The binder covered the exposed edge of a β-sheet and the helices beside it on the protein-export protein SecB from Salinisphaeraceae. The sheet offered backbone hydrogen bonds along its edge and a polar, largely acidic face, while the helices supplied a more hydrophobic patch. All structures here were computed, and each effect on binding is a model's assessment of the predicted interface rather than a measurement.

Target sequence: MAEDNGSQNEQPEAQRQVGLQKIYVRDASIEVPDGPRVFTEEYNPEVNVDLNTQIQSLSEETHQVILTVTVTAKQGERTAYIVEVQQAGVFQIEGFEADDERDHVLGAYCPSILFPYIRESVGDMVQRAGFPHFLLQPVNFDLLYAQHRASEDGTPSDASQATH

Starting design, a 68-residue minibinder: MTALRRILRKAEDSYFVIYQGRVSKKELEEFVEEARAKGFVVDVNAVPDPDSDEGEEYYFVDIVIRPQ

The predicted pose of the binder on its target:
């Protein structure tokens, strides 16, 4: 308690803040290319999922993060459905002086905030296409970010360059 | 085939791309080779589909692809 007299109070502006200014569906589509015939067959689809993130800096403190999910369900040689959703969030990132901390927020935290929204949208759209509910499985964005940093850094850079 | 080509295009302007699906061995090998030749970092977890027949091998895959 008494230790806050000077050193911490002088730097309270290290108030790292992540604000959500706007969240919205940027684009969404669904196709049922082989309706009605796909509905006359046993439903046992092969489901393929891809997910990607994009980051668009609008200013030093304002960034758009777009989480895109595409779900393709195939039934034999037919395509049952194709659903794609782009879930966007406009984030205010303040007080992060270290580039590493800001990159972690944008690359992992922000997508994790958006993920429940896109899960719901994808599930709803699959149902609107006339198919059983599709539950988008969890993604560990922190792990993906850590793997990305390791690859980008060339990682045990100390193996070669540390001899300098 | 078209799905993995779409993944390659998305990888050029994405922080990362994840793909989960069923692909043939030939598709997977071509994708990995092309992705790495283009300088992407590709992580693949592949499990054989025991129901593969007709002489083509299929895998259930988890792929993470990222630009360098």
């Amino acid at each position: 308690m008494a230790e806050d007299n000077g050193s911490q109070n002088e730097q309270p502006e290290a108030q790292r803040q992540v604000g959500l200014q706007k969240i919205y569906v940027r684009d969404a589509s669904i196709e049922v290319p082989d309706g009605p015939r796909v509905f006359t067959e046993e439903y046992n689809p092969e489901v393929n999922v891809d997910l990607n993130t994009q980051i668009q800096s609008l200013s030093e403190e304002t960034h758009q993060v777009i989480l895109t999910v595409t779900v393709t369900a195939k039934q034999g040689e037919r395509t049952a459905y194709i659903v794609e959703v782009q879930q966007a969030g406009v984030f205010q990132i303040e007080g992060f002086e270290a580039d590493d901390e800001r990159d972690h927020v944008l690359g992992a935290y922000c997508p994790s905030i958006l993920f429940p929204y896109i899960r719901e949208s994808v599930g709803d759209m699959v149902q609107r296409a006339g198919f059983p509910h599709f539950l988008l499985q969890p993604v560990n964005f922190d792990l993906l970010y850590a793997q990305h940093r390791a690859s980008e850094d060339g990682t045990p850079s100390d193996a070669s360059q540390a001899t300098h | 085939m078209t799905a993995l080509r779409r993944i390659l295009r998305k990888a050029e302007d994405s922080y990362f791309v994840i793909y989960q699906g069923r692909v043939s061995k030939k598709e997977l090998e071509e994708f990995v080779e092309e992705a790495r030749a283009k300088g992407f970092v590709v992580d693949v977890n592949a499990v054989p589909d025991p129901d593969s027949d007709e002489g083509e091998e299929y895998y259930f895959v988890d792929i993470v692809i990222r630009p360098q």

In the starting model, the binder's first strand paired with target Val49, Leu51 and Thr53, extending the sheet. Its first helix lay over the sheet face around target Asp50, and its third strand reached target Leu144, Gln147, His148 and Ser151. Each design was made from the best one so far, which I call the template, and compared with it.

Predicted affinity after Lys10Pro was sharply reduced. Lys10, in the binder's first helix, had formed salt bridges with target Asp50 and Glu84 and a hydrogen bond to Thr70. Proline made no steady target contact, and the binder adopted a different pose. Losing the charge probably hurt, and proline, which lacks a backbone NH, may also have disturbed the helix.

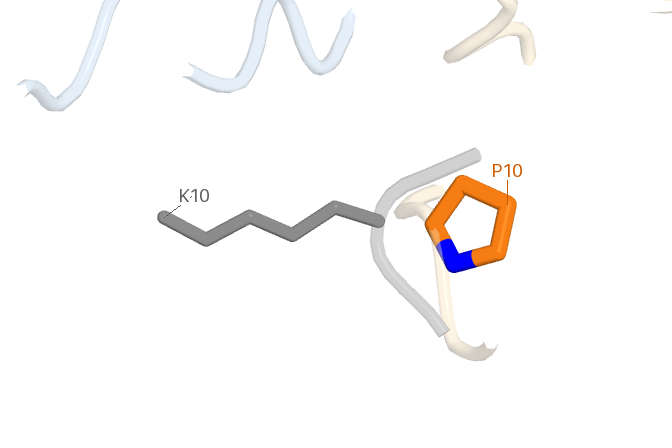
Lys10Pro with the old binder laid onto the new pose, the old side chain in gray and the new in orange; target residues, blue in the close-ups, are too distant to be drawn here. In every panel, a dashed line is a polar contact in that particular model; the text goes by what most predictions agree on, which may be fewer bonds.

If tested, Arg6Lys + Val17Thr should come out behind the template. In the first helix, Lys6 kept the positive charge but lost the salt bridge to target Asp50, perhaps because it lacks arginine's reach. In the first strand, Thr17 rested against target Asn52 as valine had. Binder Asp13 also lost its hydrogen bond to target Gln54. The missing salt bridge was the likelier cause, though neither substitution was tried alone.

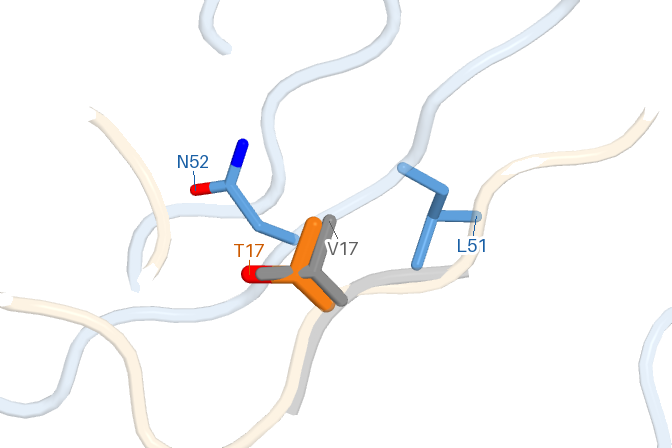
Val17Thr with target Leu51 and Asn52.

The Arg22Tyr variant showed poorer predicted binding. Arg22, in the binder's first strand, had lain against target Glu46 and formed a salt bridge with it. Tyrosine kept that packing and the backbone hydrogen bond to target Asn48, but could not pair charges. A new salt bridge from binder Arg66 to target Glu152 apparently did not compensate.

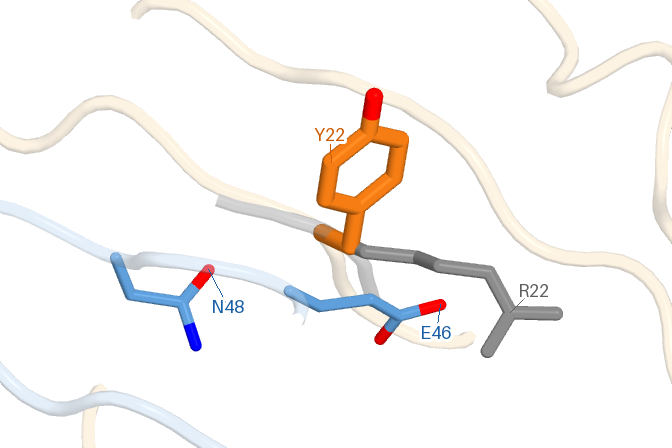
Arg22Tyr with target Glu46 and Asn48.

Predicted affinity after Tyr15Trp was improved, and this design became the template. Position 15, in the binder's first strand, kept its backbone pairing with target Thr53. Tyrosine had touched target Ile55, Gly107, Tyr145 and His148. Tryptophan kept Ile55 and Gly107 but exchanged the others for Asp103 and Leu106. The larger ring plausibly filled the space between sheet and helices better, with glycine's lack of a side chain leaving it room.

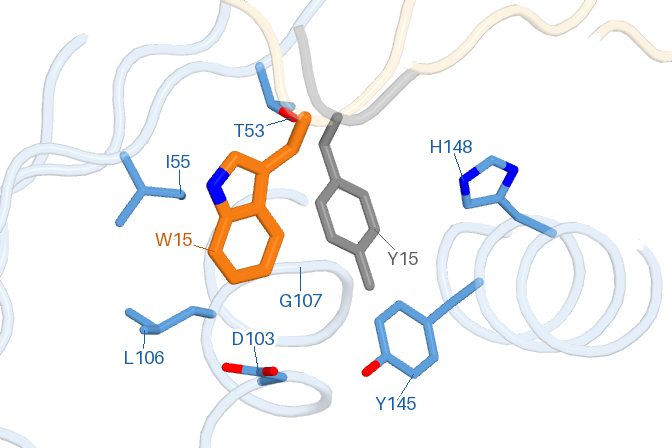
Tyr15Trp with target Thr53, Ile55, Asp103, Leu106, Gly107, Tyr145 and His148.

Arg22Phe was predicted to fall far behind the new template. Like tyrosine, phenylalanine stayed against target Glu46 and kept the backbone hydrogen bond to Asn48, while losing the salt bridge. Together, these results suggested that covering Glu46 with a ring was a poor replacement for matching its charge.

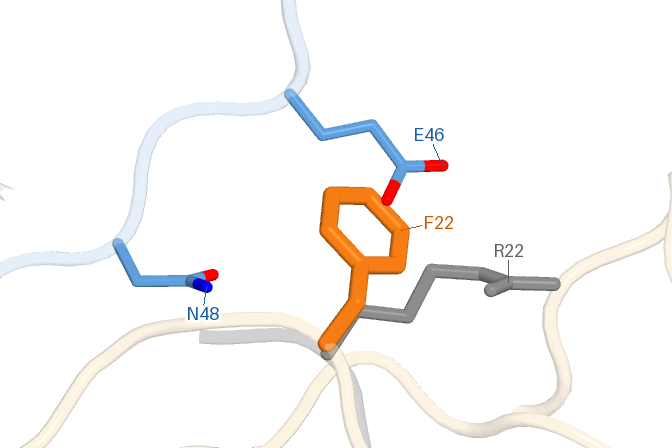
Arg22Phe with target Glu46 and Asn48.

The Gln20Lys variant showed better predicted binding and was carried forward along with Trp15. Either residue at this first-strand position made the same backbone pairing with target Val49, so the contacts did not explain the gain. Extra positive charge may have suited an acidic target, but no new salt bridge appeared.

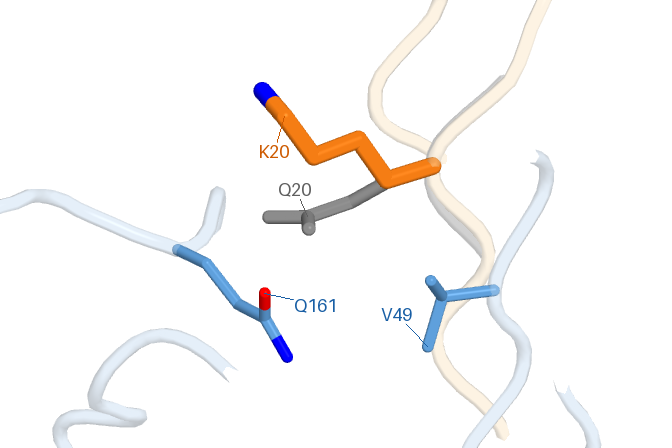
Gln20Lys with target Val49 and Gln161.

After Asp62Pro, modelled affinity dropped steeply. Neither residue at this position in the binder's third strand had a steady target contact. Even so, the pose shifted, binder Phe16 lost its packing against target Leu144, and binder Asp13 lost its hydrogen bond to target Gln54. Proline fits poorly within a β-strand, so it probably distorted the sheet that presented the binding residues.

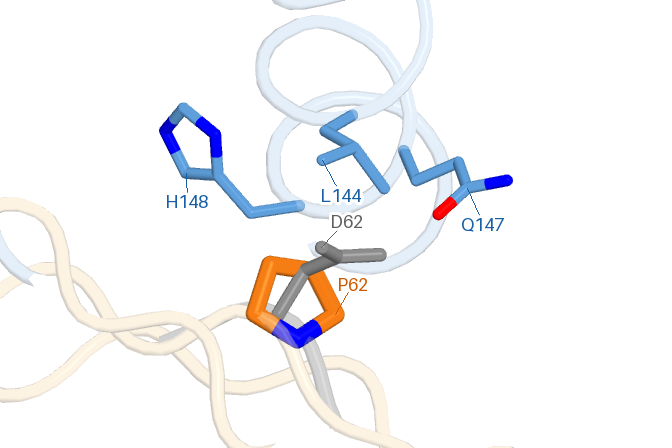
Asp62Pro with target Leu144, Gln147 and His148, the old binder laid onto the new pose.

In a test, Lys10Glu + Ser14Gly would be expected to trail the template. The binder took a different pose, with Glu10 hydrogen-bonding to target Asn52 and Gln54 in place of lysine's contacts with Asp50, Glu84 and Thr70. In the loop after the helix, Gly14 lost serine's hydrogen bond to Asn52 and only grazed target Ile55 and Gln56. Repulsion between Glu10 and the acidic patch was a reasonable explanation, but a looser loop could also have contributed.

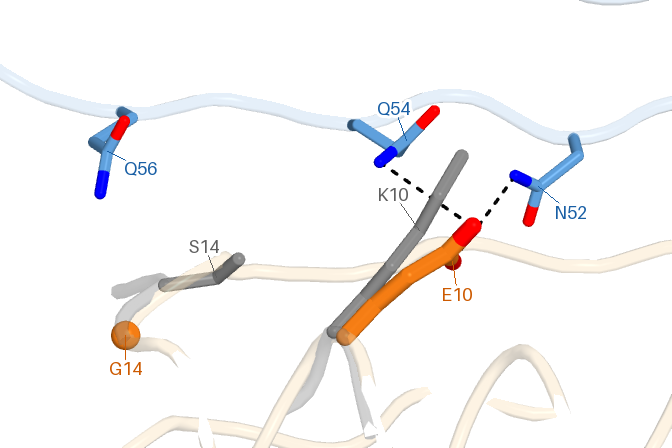
Lys10Glu + Ser14Gly with target Asn52, Gln54 and Gln56, the old binder laid onto the new pose.

The Gly21Tyr variant showed much poorer predicted binding. Gly21, in the binder's first strand, had only brushed target Val47 and Asn48, and with tyrosine there the complex could not be modelled with confidence. The ring may have been too large for the site, or the strand may have needed glycine's backbone freedom.

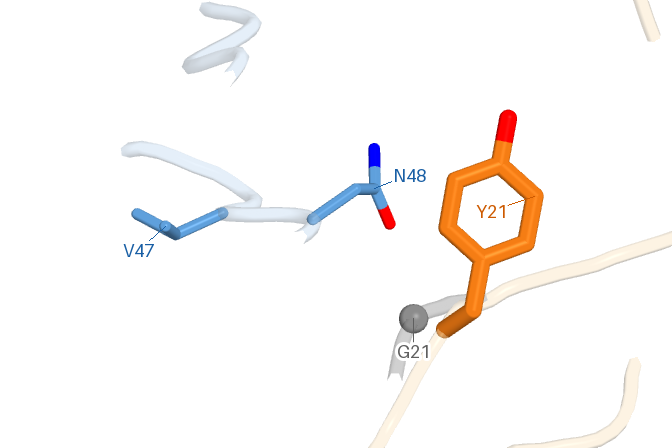
Gly21Tyr with target Val47 and Asn48, the variant laid onto the earlier design's pose.

Computed affinity after Asn45Arg was reduced. This position lay in the binder's second strand, and neither asparagine nor arginine held a steady contact with the target, leaving the loss unexplained. It did suggest that adding positive charge just anywhere was not enough.

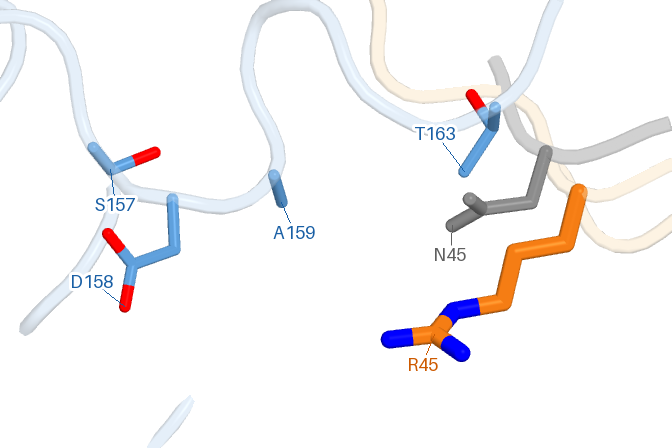
Asn45Arg with target Ser157, Asp158, Ala159 and Thr163.

If tested, Tyr19Ser + Asp43Asn should finish far behind the template. Tyr19, in the binder's first strand, had lain across target Asn48 and Asp50 and hydrogen-bonded to Asn48. Asp43, in the second strand, had no steady target contact. The variant gave no reliable bound arrangement, so its contacts could not be read. Serine may have been too small to replace the ring's packing, but its effect could not be separated from that of Asn43.

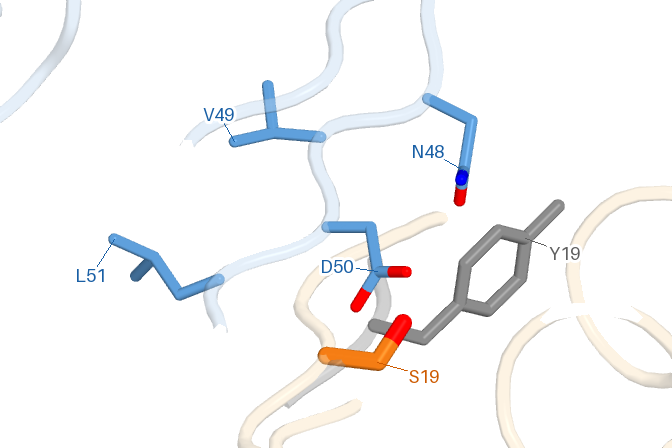
Tyr19Ser with target Asn48, Val49, Asp50 and Leu51.

The Lys10Arg variant showed weaker predicted binding. Arginine preserved the salt bridges to target Asp50 and Glu84 and the hydrogen bond to Thr70. It also added packing against target Asn52, while binder Arg6 gained contact with Thr70. Nothing in these contacts accounted for the decline, although the bulkier guanidinium group may have fitted less comfortably than lysine's amine.

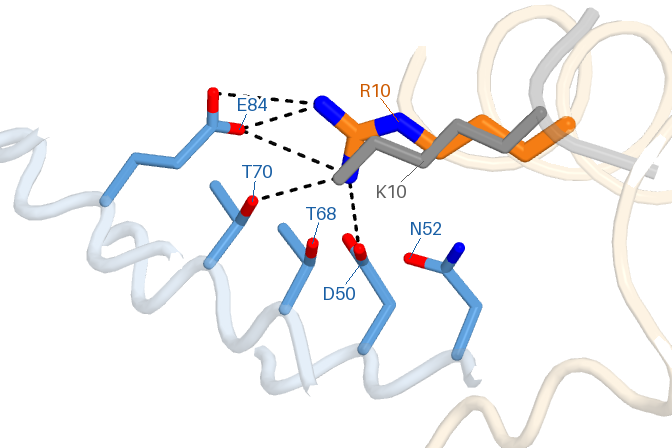
Lys10Arg with target Asp50, Asn52, Thr68, Thr70 and Glu84.

Predicted affinity after Lys20Leu + Asp43Glu was greatly reduced. The binder moved to a different pose, in which Leu20 leaned on target Asp50 and the backbone pairing with Val49 was gone. Glu43 pressed against target Glu152, bringing like charges together where aspartate had made no steady contact. The lost pairing and the repulsion both looked unfavorable, but either substitution could have driven the move.

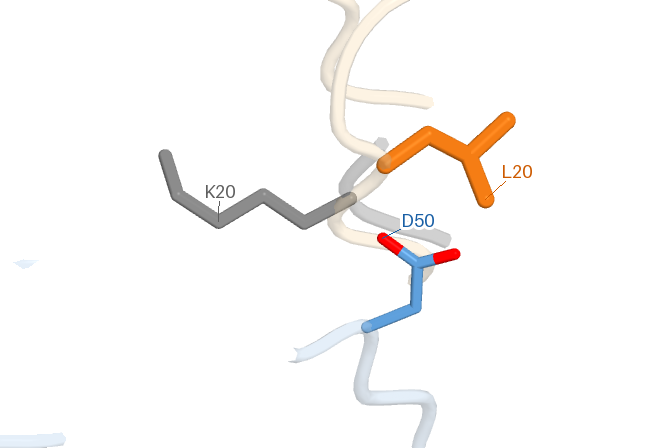
Lys20Leu with target Asp50, the old binder laid onto the new pose.

Tyr19Leu + Val64Trp was predicted to come out ahead of the template, and it took over that role. Leu19 stayed against target Asp50 but gave up tyrosine's contacts with Asn48. In the third strand, Val64 had touched target Leu144, whereas Trp64 spread across Gln147, His148 and Ser151. Binder Arg6 gained contacts with target Thr70 and Thr72, and binder Trp15 reached target Tyr145, while binder Phe16 lost its packing on target Thr53 and Phe141. Broader coverage of the helix by the indole was an attractive explanation, but the gain belonged to the pair.

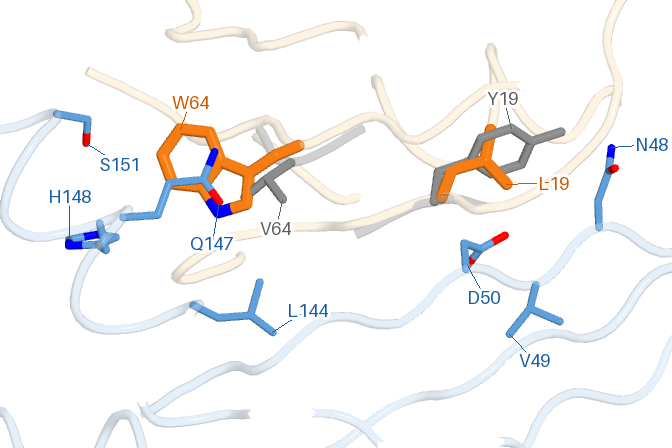
Tyr19Leu + Val64Trp with target Asn48, Val49, Asp50, Leu144, Gln147, His148 and Ser151.

The Arg22Phe + Trp64Val variant showed far poorer predicted binding. Phe22 again lost the salt bridge to target Glu46, and Val64 returned to Leu144, giving up tryptophan's contacts along the helix. Binder Phe16 regained its earlier packing, but hydrogen bonds from binder Arg6 to target Thr72 and from binder Asp43 to target Gln147 disappeared. Since Arg22Phe alone had already been very costly, this design could not establish what Trp64 was worth.

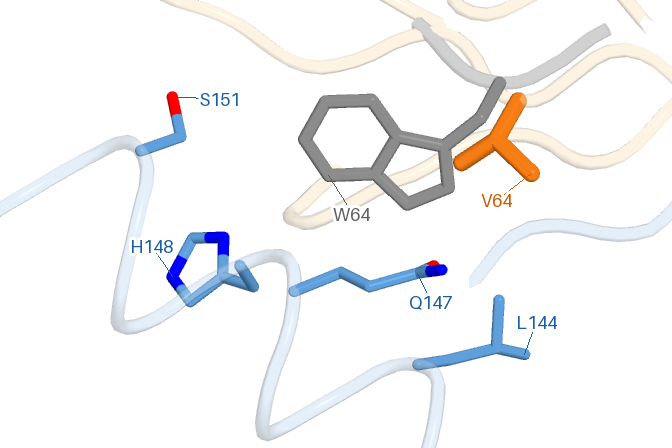
Trp64Val with target Leu144, Gln147, His148 and Ser151.

Modelled affinity after Asp13Thr + Phe16His was much lower. Position 13, in the binder's first helix, hardly reached target Gln54 with either side chain. His16 kept phenylalanine's contact with target Leu144 and added hydrogen bonding to Thr53, including a backbone pairing, while binder Trp15 lost a backbone hydrogen bond to target His148. A polar ring may have suited the hydrophobic spot beside Leu144 poorly despite the new bonds, though Thr13 could have shared the blame.

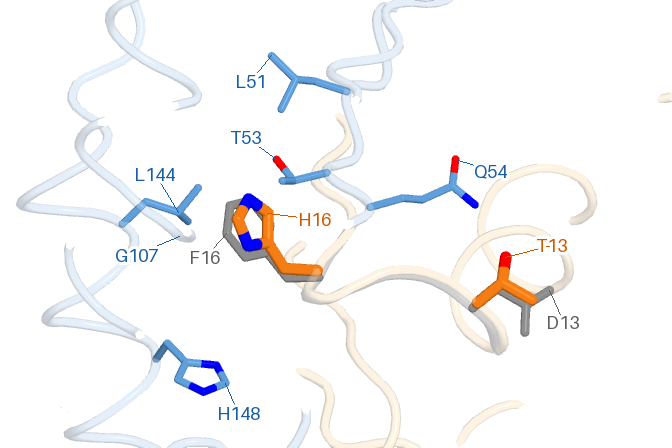
Phe16His + Asp13Thr with target Leu51, Thr53, Gln54, Gly107, Leu144 and His148.

The best design overall carried Tyr15Trp + Tyr19Leu + Gln20Lys + Val64Trp. It had a confidently modelled interface and was predicted to bind far better than the starting design.

Final sequence: MTALRRILRKAEDSWFVILKGRVSKKELEEFVEEARAKGFVVDVNAVPDPDSDEGEEYYFVDIWIRPQ

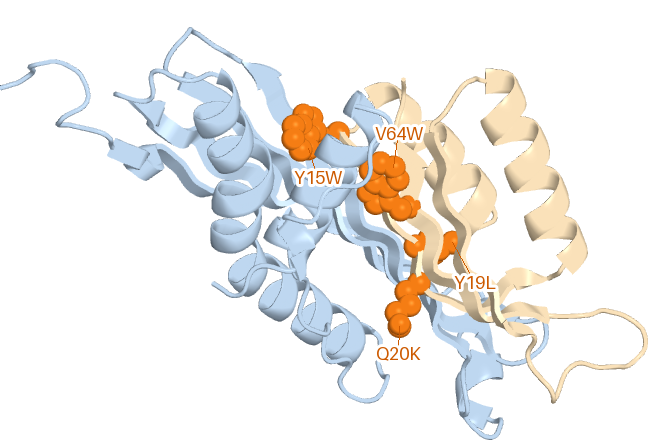
The whole final complex, with the target in pale blue, the binder in pale orange and the side chains that differ from the start as orange spheres.

Taken together, the predictions favored a binder that extended the target's sheet, with positions 15, 18 and 20 pairing to target Thr53, Leu51 and Val49. On the acidic face they favored specifically placed positive side chains: Arg6 at target Asp50, Lys10 at Asp50 and Glu84, and Arg22 at Glu46. Lysine also beat glutamine at binder position 20, for no clear structural reason.

Toward the helices, the preferred side chains were large and hydrophobic. Binder Trp15 sat among target Ile55, Gly107, Tyr145 and His148, with binder Phe16 and Ile18 against target Leu144. Binder Trp64 covered target Gln147, His148 and Ser151, though it was only shown to help together with Leu19, which lay on target Asp50.

The predictions argued against proline at binder positions 10 and 62, a bulky ring in place of Gly21, aromatics in place of Arg22, and arginine at 10 or 45. On weaker evidence from paired substitutions, they also discouraged lysine at 6, glutamate at 10 or 43, histidine at 16, serine at 19 and leucine at 20.